The target is a DUF3301 domain-containing protein.

Target sequence: MENLLLLGLIGLGVWFWLDSMNARERAVAAAIRACKEINVQFLDQTVALESLKPARNANGHLVWRRTYGFEYSLQGVERRRGRAILRGRVLEQVQLDTDDGAIIEQYE

Starting nanobody, numbered sequentially along the chain: QLQLVESGGGLVQAGGSMRLSCAASRNNSGYIMGWHRQAPGKQRELVAKILRRFTGYADSVKGRFTISRDNTKNTVYLQMNSLKVEDTAVYYCAAYQIITGQRYWGQGTQVTVSS

Structure prediction before any mutation:
């Protein structure tokens, strides 16, 4: 009994870790694409998870809603922040902070 | 200098629709283009802005207003649907260059929503 519970917990932990890695890869790709689109420099190694909340996907299934922060550079001098939001593995939104406030690309 | 010319304003009944246009004197693809409005006795407020596929909207207009652009004409549009009397204001086109921090304004166009 307790060995089966331990194996189940390990399996859930591995699944969560793999799900988190897939989401992070999609967030990184989204950040790179957004920065390239507006001709700013994405800063490598700045992608970090800022929020993890339960949510439901379009089918009503329970998924994790993850918000990843990242940074970009204006001509190598000034740093600005951005965010990529995923609902499960589906990109929901990319946000870039500017001096004139945030701008958003909505994917759904 | 980037020059902005608004058009499309006027009088419309509440619940109606109107489209504003803002033509830029030269290529504006590197600018955040947007619309601000100023009602009598109030401060100028952001309505909507666009840079490529990125947009931003004021909470009071989300779901009713849509900003878009035509890069071949260097023109930005504001489609205003389900208009309310409180949307009555002078609407200004603005261009903001992220890299330099410079902002340019148009002359404004009056939008009046009657009940």
């Amino acid at each position: 009994m307790e060995n089966l519970l331990l194996l189940g917990l390990i399996g859930l932990g591995v699944w969560f870790w793999l799900d988190s890695m897939n989401a992070r890869e999609r967030a990184v790709a989204a950040a790179i694409r957004a920065c390239k689109e507006i001709n700013v420099q994405f800063l490598d190694q700045t992608v970090a998870l800022e929020s993890l909340k339960p949510a439901r996907n379009a089918n009503g299934h329970l998924v994790w809603r993850r918000t990843y922060g990242f940074e970009y550079s204006l001509q190598g001098v000034e740093r600005r922040r951005g965010r990529a939001i995923l609902r499960g593995r589906v990109l929901e939104q990319v946000q870039l902070d500017t001096d004139d406030g945030a701008i958003i690309e909505q994917y759904e | 200098q980037l020059q902005l010319v608004e058009s499309g304003g006027g009088l419309v009944q509440a619940g109606g629709s109107m489209r504003l246009s803002c033509a830029a004197s030269r290529n504006n693809s590197g600018y955040i283009m947007g619309w601000h409005r100023q009602a009598p006795g109030k401060q100028r407020e952001l309505v909507a802005k666009i840079l490529r596929r990125f947009t931003g909207y004021a909470d009071s207009v989300k779901g009713r207003f849509t900003i878009s652009r035509d890069n071949t004409k260097n023109t930005v549009y504001l489609q205003m649907n389900s208009l309310k009397v409180e949307d009555t204001a002078v609407y200004y086109c603005a261009a903001y260059q992220i890299i330099t921090g410079q902002r340019y304004w148009g002359q404004g166009t009056q939008v009046t929503v009657s009940s």

All structures and binding effects described here were computed, and only experiments could confirm them.

The first mutant, F54K, changed a phenylalanine in the binder's CDR2 loop that lay against the target's Ala34, Ile38, Val94, Leu96, Ile103, Ile104 and Glu105. Judged against the parent sequence, meaning the best design so far, the predicted effect was a reduction in binding. The mutant could not be placed reliably on the target, so its contacts were unknown. Lysine probably suited this largely nonpolar patch poorly, since burying a charge means stripping away its water.

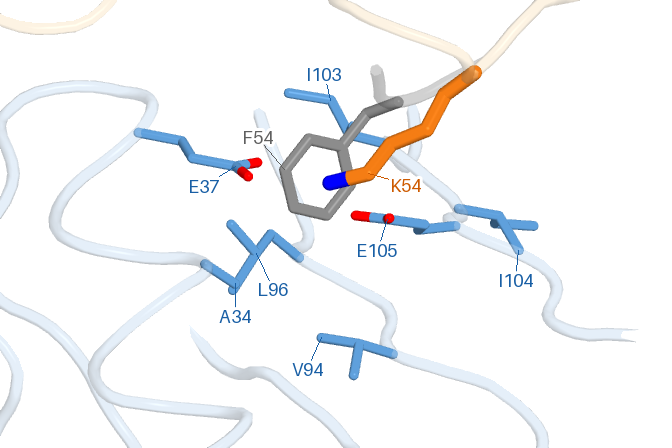
F54K, with the old side chain in gray, the new one in orange and target residues, including Val94, Leu96 and Ile103, in blue. Here and below, any dashes link polar atoms that lie close in one sampled model; some don't hold up in repeat predictions, and the text doesn't count them.

F54Y+R103N added a hydroxyl to the same ring and replaced Arg103 in CDR3, which had formed a salt bridge with the target's Asp100. Versus the parent sequence, this mutant was predicted to bind worse. No dependable structure emerged. Either a buried hydroxyl or the missing positive charge could have been responsible.

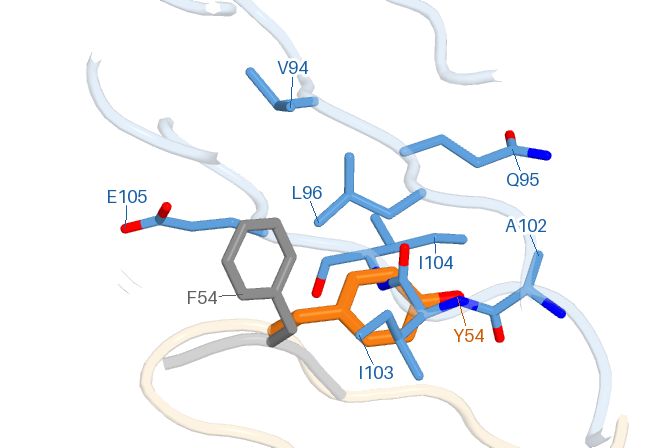
F54Y laid onto the parent's pose, near target Val94, Leu96 and Ile103.

R52G removed the side chain of a CDR2 arginine that rested on the target's Glu37 and hydrogen-bonded to its backbone. Modelled binding was preserved, and the parent sequence was kept. The mutant's placement was uncertain, but the result suggested that these arginine contacts contributed little.

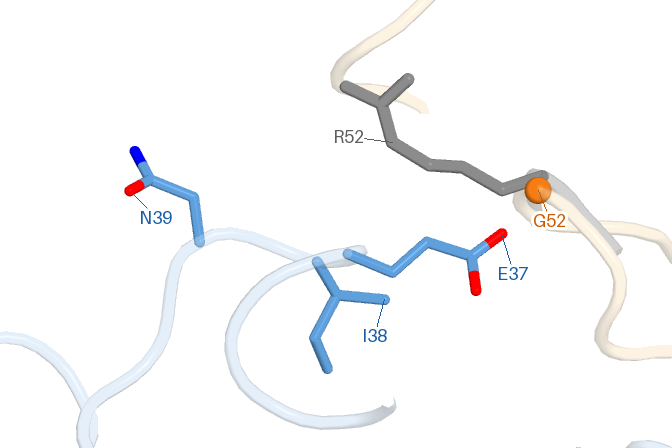
R52G beside target Glu37, Ile38 and Asn39.

L51N put a polar amide in place of a CDR2 leucine that touched the target's Ile38 and Ile103. The prediction marked it as probably a worse binder. Its contacts could not be established. Asparagine is close to leucine in size, so the likelier problem was polarity: isoleucine side chains offer an amide no hydrogen-bond partners.

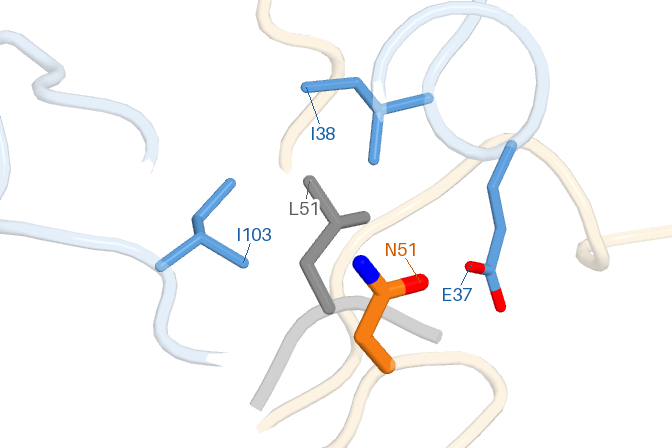
L51N with target Glu37, Ile38 and Ile103.

I32K+R103N replaced the binder's Ile32, a CDR1 residue lying against target Thr98, along with the arginine paired with target Asp100. After these replacements, the computed affinity was lower. No trustworthy pose was found. Both mutants containing R103N had now fared worse, but each carried a second change, so the arginine's own contribution remained unresolved.

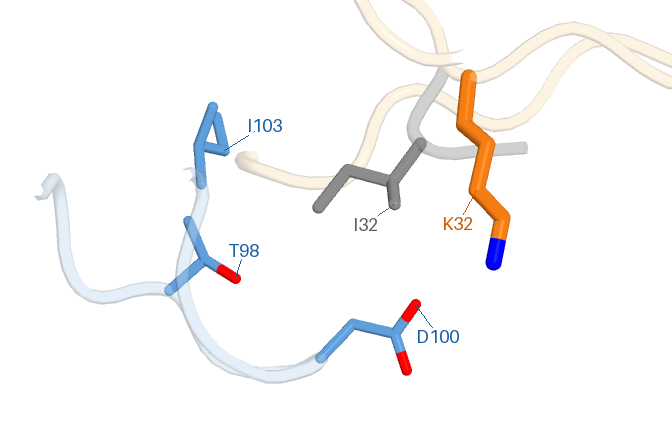
I32K near target Thr98, Asp100 and Ile103.

I32A+F54M shortened the CDR1 side chain that met target Thr98 and exchanged the ring on the nonpolar patch for methionine. Binding was expected to be weaker than the parent sequence's. The geometry was uncertain, though both replacements plausibly reduced the nonpolar surface available for packing.

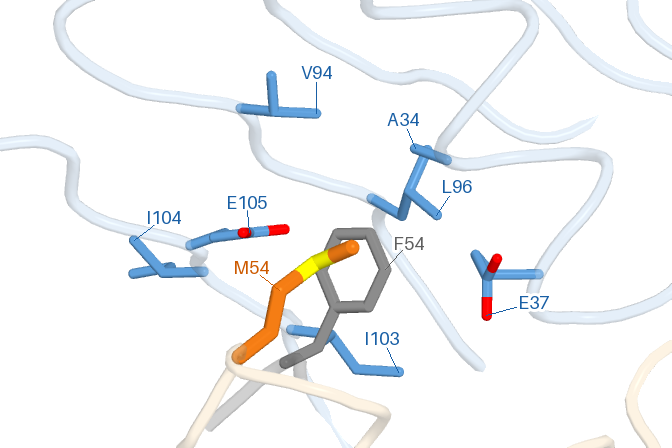
F54M from the double mutant, among target Ala34, Val94, Leu96 and Ile103.

F54M was then made alone, changing the ring beside target Val94 and Leu96 while leaving binder Ile32 intact. Its predicted effect, judged against the parent sequence, was a loss of binding. There was no reliable pose to inspect, but hydrophobicity alone seemed insufficient here. A flexible methionine may not fill the space as a broad, rigid ring does.

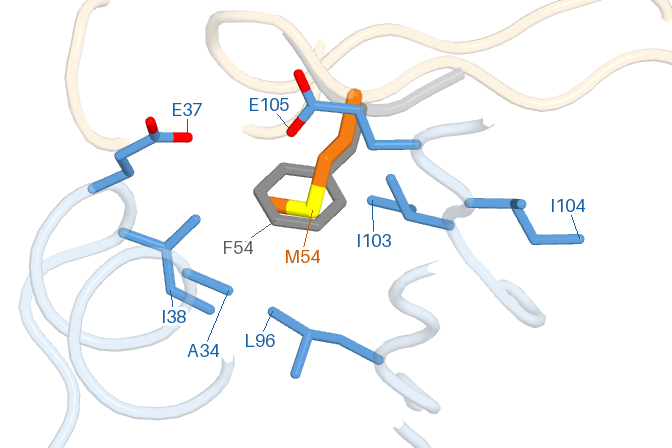
F54M alone, with target Ala34, Ile38, Leu96 and Ile103.

L51W+F54K altered two CDR2 residues that shared the target's Ile38 and Ile103 as packing partners. The pair was modelled as binding worse than the parent sequence, and it had no well-defined position on the target. Since F54K had already been unfavorable alone, this showed only that tryptophan at position 51 did not rescue it.

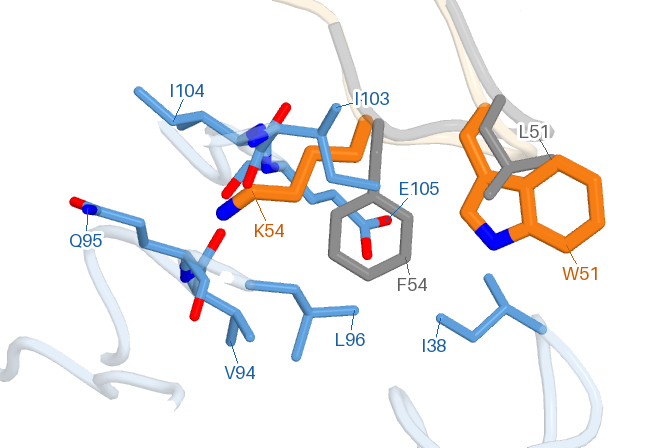
L51W+F54K laid onto the parent's pose, near target Ile38, Leu96 and Ile103.

L51K+R103E placed a charge where leucine had met the two target isoleucines and reversed the charge facing target Asp100. Predicted binding was impaired. Without a credible structure, two explanations remained open: lysine may have been poorly accommodated on a nonpolar surface, and glutamate may have been repelled by the aspartate.

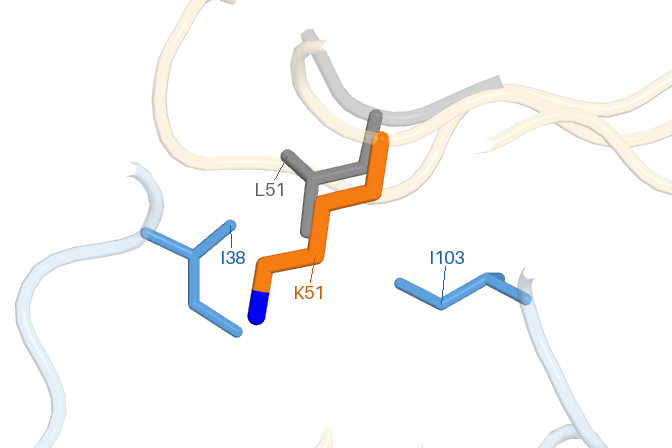
L51K laid onto the parent's pose, beside target Ile38 and Ile103.

Y96K replaced a CDR3 tyrosine that hydrogen-bonded to target Asp99 and lay against both Asp99 and Asp100. By prediction, this was probably a neutral change, and the starting design remained the parent sequence. The new contacts were unresolved. Attraction between lysine and the two aspartates might have offset the loss of the ring.

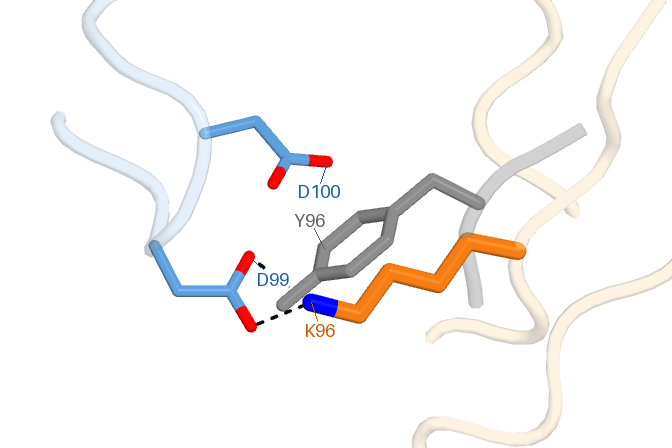
Y96K next to target Asp99 and Asp100.

I98L exchanged a CDR3 isoleucine, which touched the target's Leu74, for its isomer. After this replacement, the predicted affinity was far higher, and the mutant became the parent sequence. Leu98 kept the contact with Leu74 and also reached the target's Thr98. Leucine branches one carbon farther from the backbone than isoleucine does, which probably let it fit better against these two strand residues. Side chains of identical composition can differ greatly in how they pack.

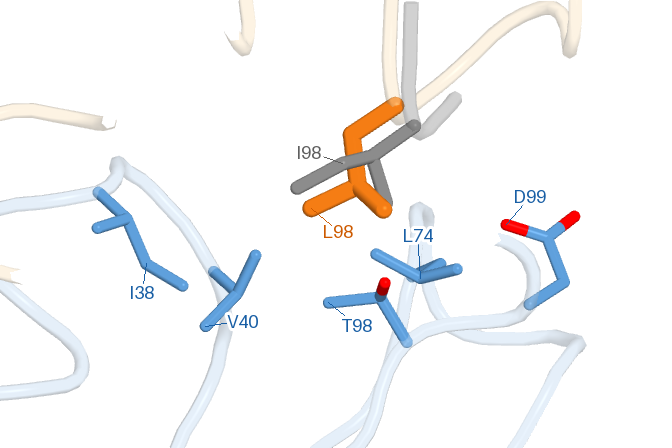
I98L with target Val40, Leu74 and Thr98.

F54M was tried again, now alongside Leu98, with the phenylalanine still spanning the target's helix residues Ala34 and Ile38 and the neighboring strands. Binding was expected to be far weaker than the new parent sequence's. The mutant could not be positioned with any certainty. The better fit in CDR3 evidently had not made the CDR2 ring dispensable.

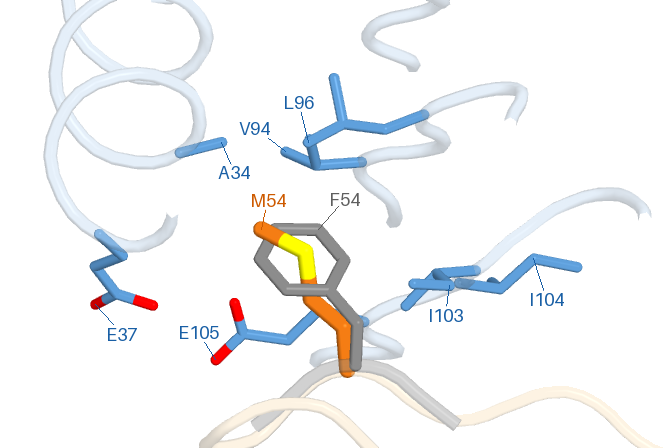
F54M near target Ala34, Val94, Leu96 and Ile103.

F54M+G56A combined the loss of that ring with a methyl group at CDR2 Gly56, which had only grazed the target's Ala102. Relative to the parent sequence, the computed effect was a large reduction in binding. Again no reliable complex was obtained. F54M alone was enough to produce a large loss, so little could be learned about the alanine.

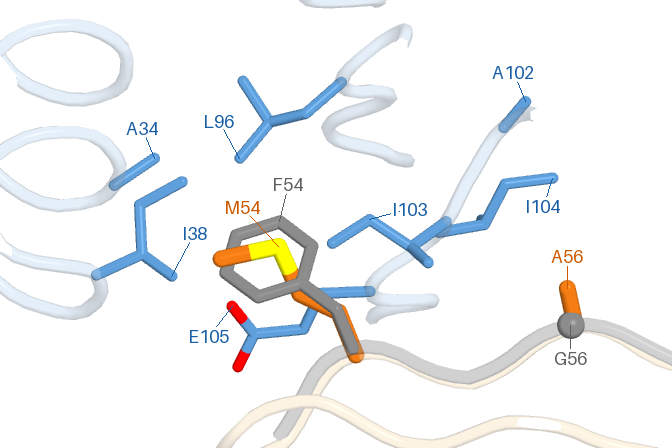
F54M+G56A laid onto the parent's pose, with target Leu96, Ala102 and Ile103.

R52G was also repeated in the Leu98 background, removing the arginine's packing and hydrogen bond at target Glu37. It was predicted to bind about as well as the parent sequence and was not carried forward. Gly52 made only a glancing contact with Glu37. The binder's Arg53 lost a salt bridge to that glutamate but gained a backbone hydrogen bond to it, and Phe54 came to rest against it too. These neighbors may have compensated for the missing side chain.

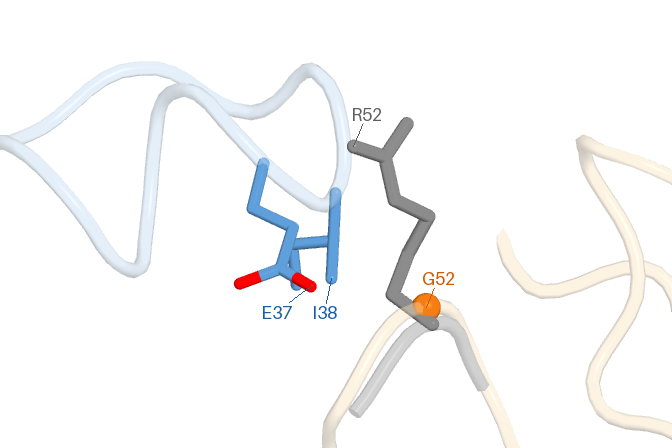
R52G beside target Glu37 and Ile38.

R52M replaced the same arginine at target Glu37 with a long, uncharged side chain. Binding was preserved in the model, so the parent sequence stayed. Met52 lay against Glu37 without the hydrogen bond, while binder Arg53 and Phe54 gained the same contacts as with glycine. With three such different residues performing alike, position 52 appeared to require neither charge nor bulk.

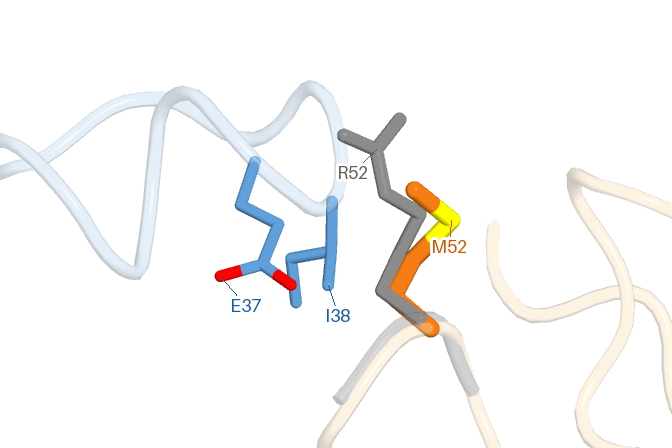
R52M beside target Glu37 and Ile38.

G101K added a long, positively charged side chain at a CDR3 glycine that had no consistent contact with the target. The prediction indicated a probably better binder, which became the parent sequence. Lys101 formed salt bridges with the target's Glu78 and Asp99, although it also came near the positive charge of target Arg80. Attraction to two carboxylates presumably outweighed that repulsion. Elsewhere, binder Arg53 no longer sat close to target Arg33, which may also have helped.

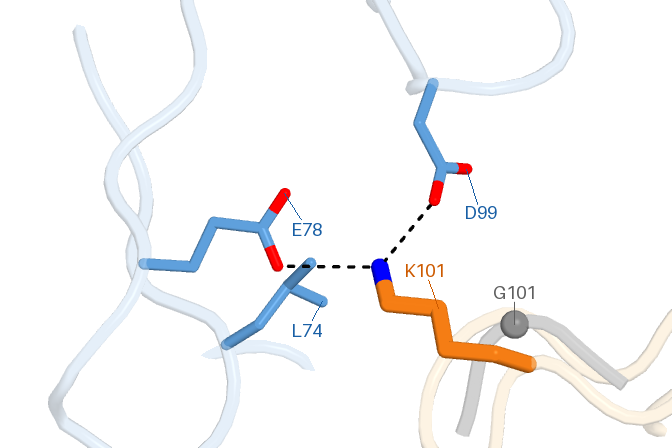
G101K with target Leu74, Glu78 and Asp99.

G56N+I99Q introduced two amides, one at the CDR2 glycine that brushed target Ala102 and one at a CDR3 isoleucine resting on target Gln75. Afterward the computed affinity was higher, and both replacements entered the parent sequence. Asn56 packed against Ala102 and hydrogen-bonded to its backbone. Gln99 touched the target's Leu74 and hydrogen-bonded to the backbone of its Asn39, while binder Lys49 gained a salt bridge with target Asp100. Loops often leave backbone groups free to pair with an amide, which could explain the gain, but neither replacement was tested alone.

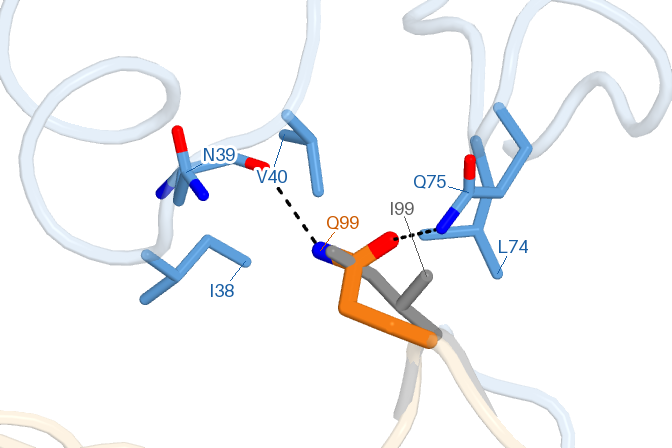
I99Q among target Asn39, Leu74 and Gln75.

K101Q removed the charge from the CDR3 lysine that bridged the target's Glu78 and Asp99 near Arg80. For this mutant, binding was expected to be weaker than the parent sequence's, and lysine was retained. Gln101 made a hydrogen bond to Asp99, but both salt bridges were gone. Since glycine and glutamine each fell short of lysine, positive charge was probably what this site rewarded.

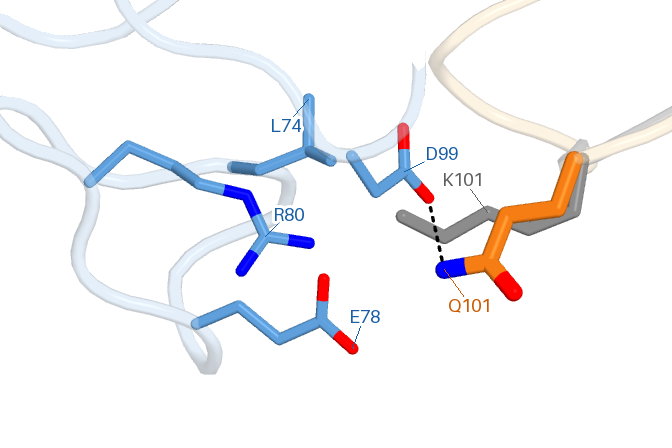
K101Q near target Glu78, Arg80 and Asp99.

R53N shortened and neutralized a CDR2 arginine that, in this parent, lay against the target's Glu105 and formed a salt bridge with it. The predicted effect on binding was neutral, and the parent sequence was unchanged. Asn53 kept the packing without the salt bridge. That ion pair may have been worth little, as often happens when water competes for both charges.

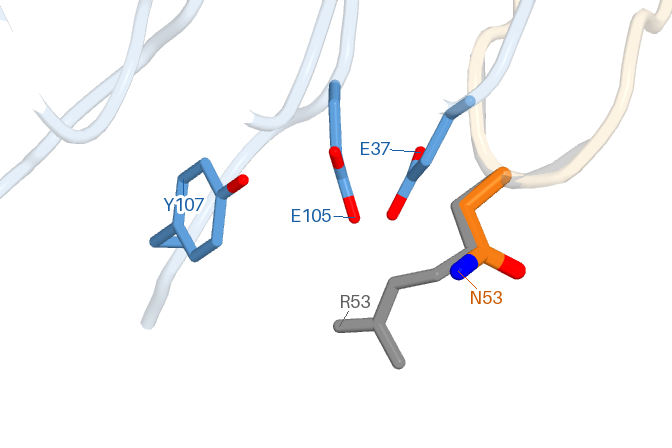
R53N with target Glu37, Glu105 and Tyr107.

The best design overall was G56N+I98L+I99Q+G101K. It was predicted to bind far better than the starting nanobody, and its interface was modelled with confidence.

Final sequence: QLQLVESGGGLVQAGGSMRLSCAASRNNSGYIMGWHRQAPGKQRELVAKILRRFTNYADSVKGRFTISRDNTKNTVYLQMNSLKVEDTAVYYCAAYQLQTKQRYWGQGTQVTVSS

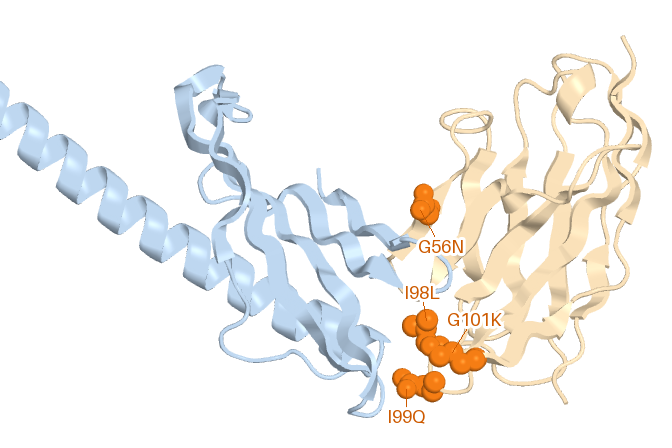
The whole final complex, with the target in pale blue, the binder in pale orange and the side chains of G56N+I98L+I99Q+G101K as orange spheres.

Against this target, the predictions favored well-fitted nonpolar side chains in two places. In CDR2, phenylalanine at position 54 covered the patch around the target's Ala34, Ile38, Val94, Leu96 and Ile103, with leucine at 51 sharing the two isoleucines. In CDR3, leucine at 98 met the target's Leu74 and Thr98 and was strongly preferred to isoleucine.

Around these contacts, the predictions favored a positive charge at binder position 101, facing target Glu78 and Asp99, and the combination of amides at 56 and 99 that reached the backbone of target loops. The binder's Lys49 and Arg103 paired with target Asp100, and its Thr55 made a backbone-to-backbone hydrogen bond with target Ile104, although none of these three was changed on its own. Positions 52, 53 and 96 tolerated the replacements tried, so a visible contact was not always an important one.

The changes to avoid, by these predictions, were lysine or methionine in place of the ring at 54, a polar side chain such as asparagine at 51, and loss of the charge at 101. Replacements at 32 and 103, and tyrosine at 54, also warranted caution, though they were seen only in double mutants.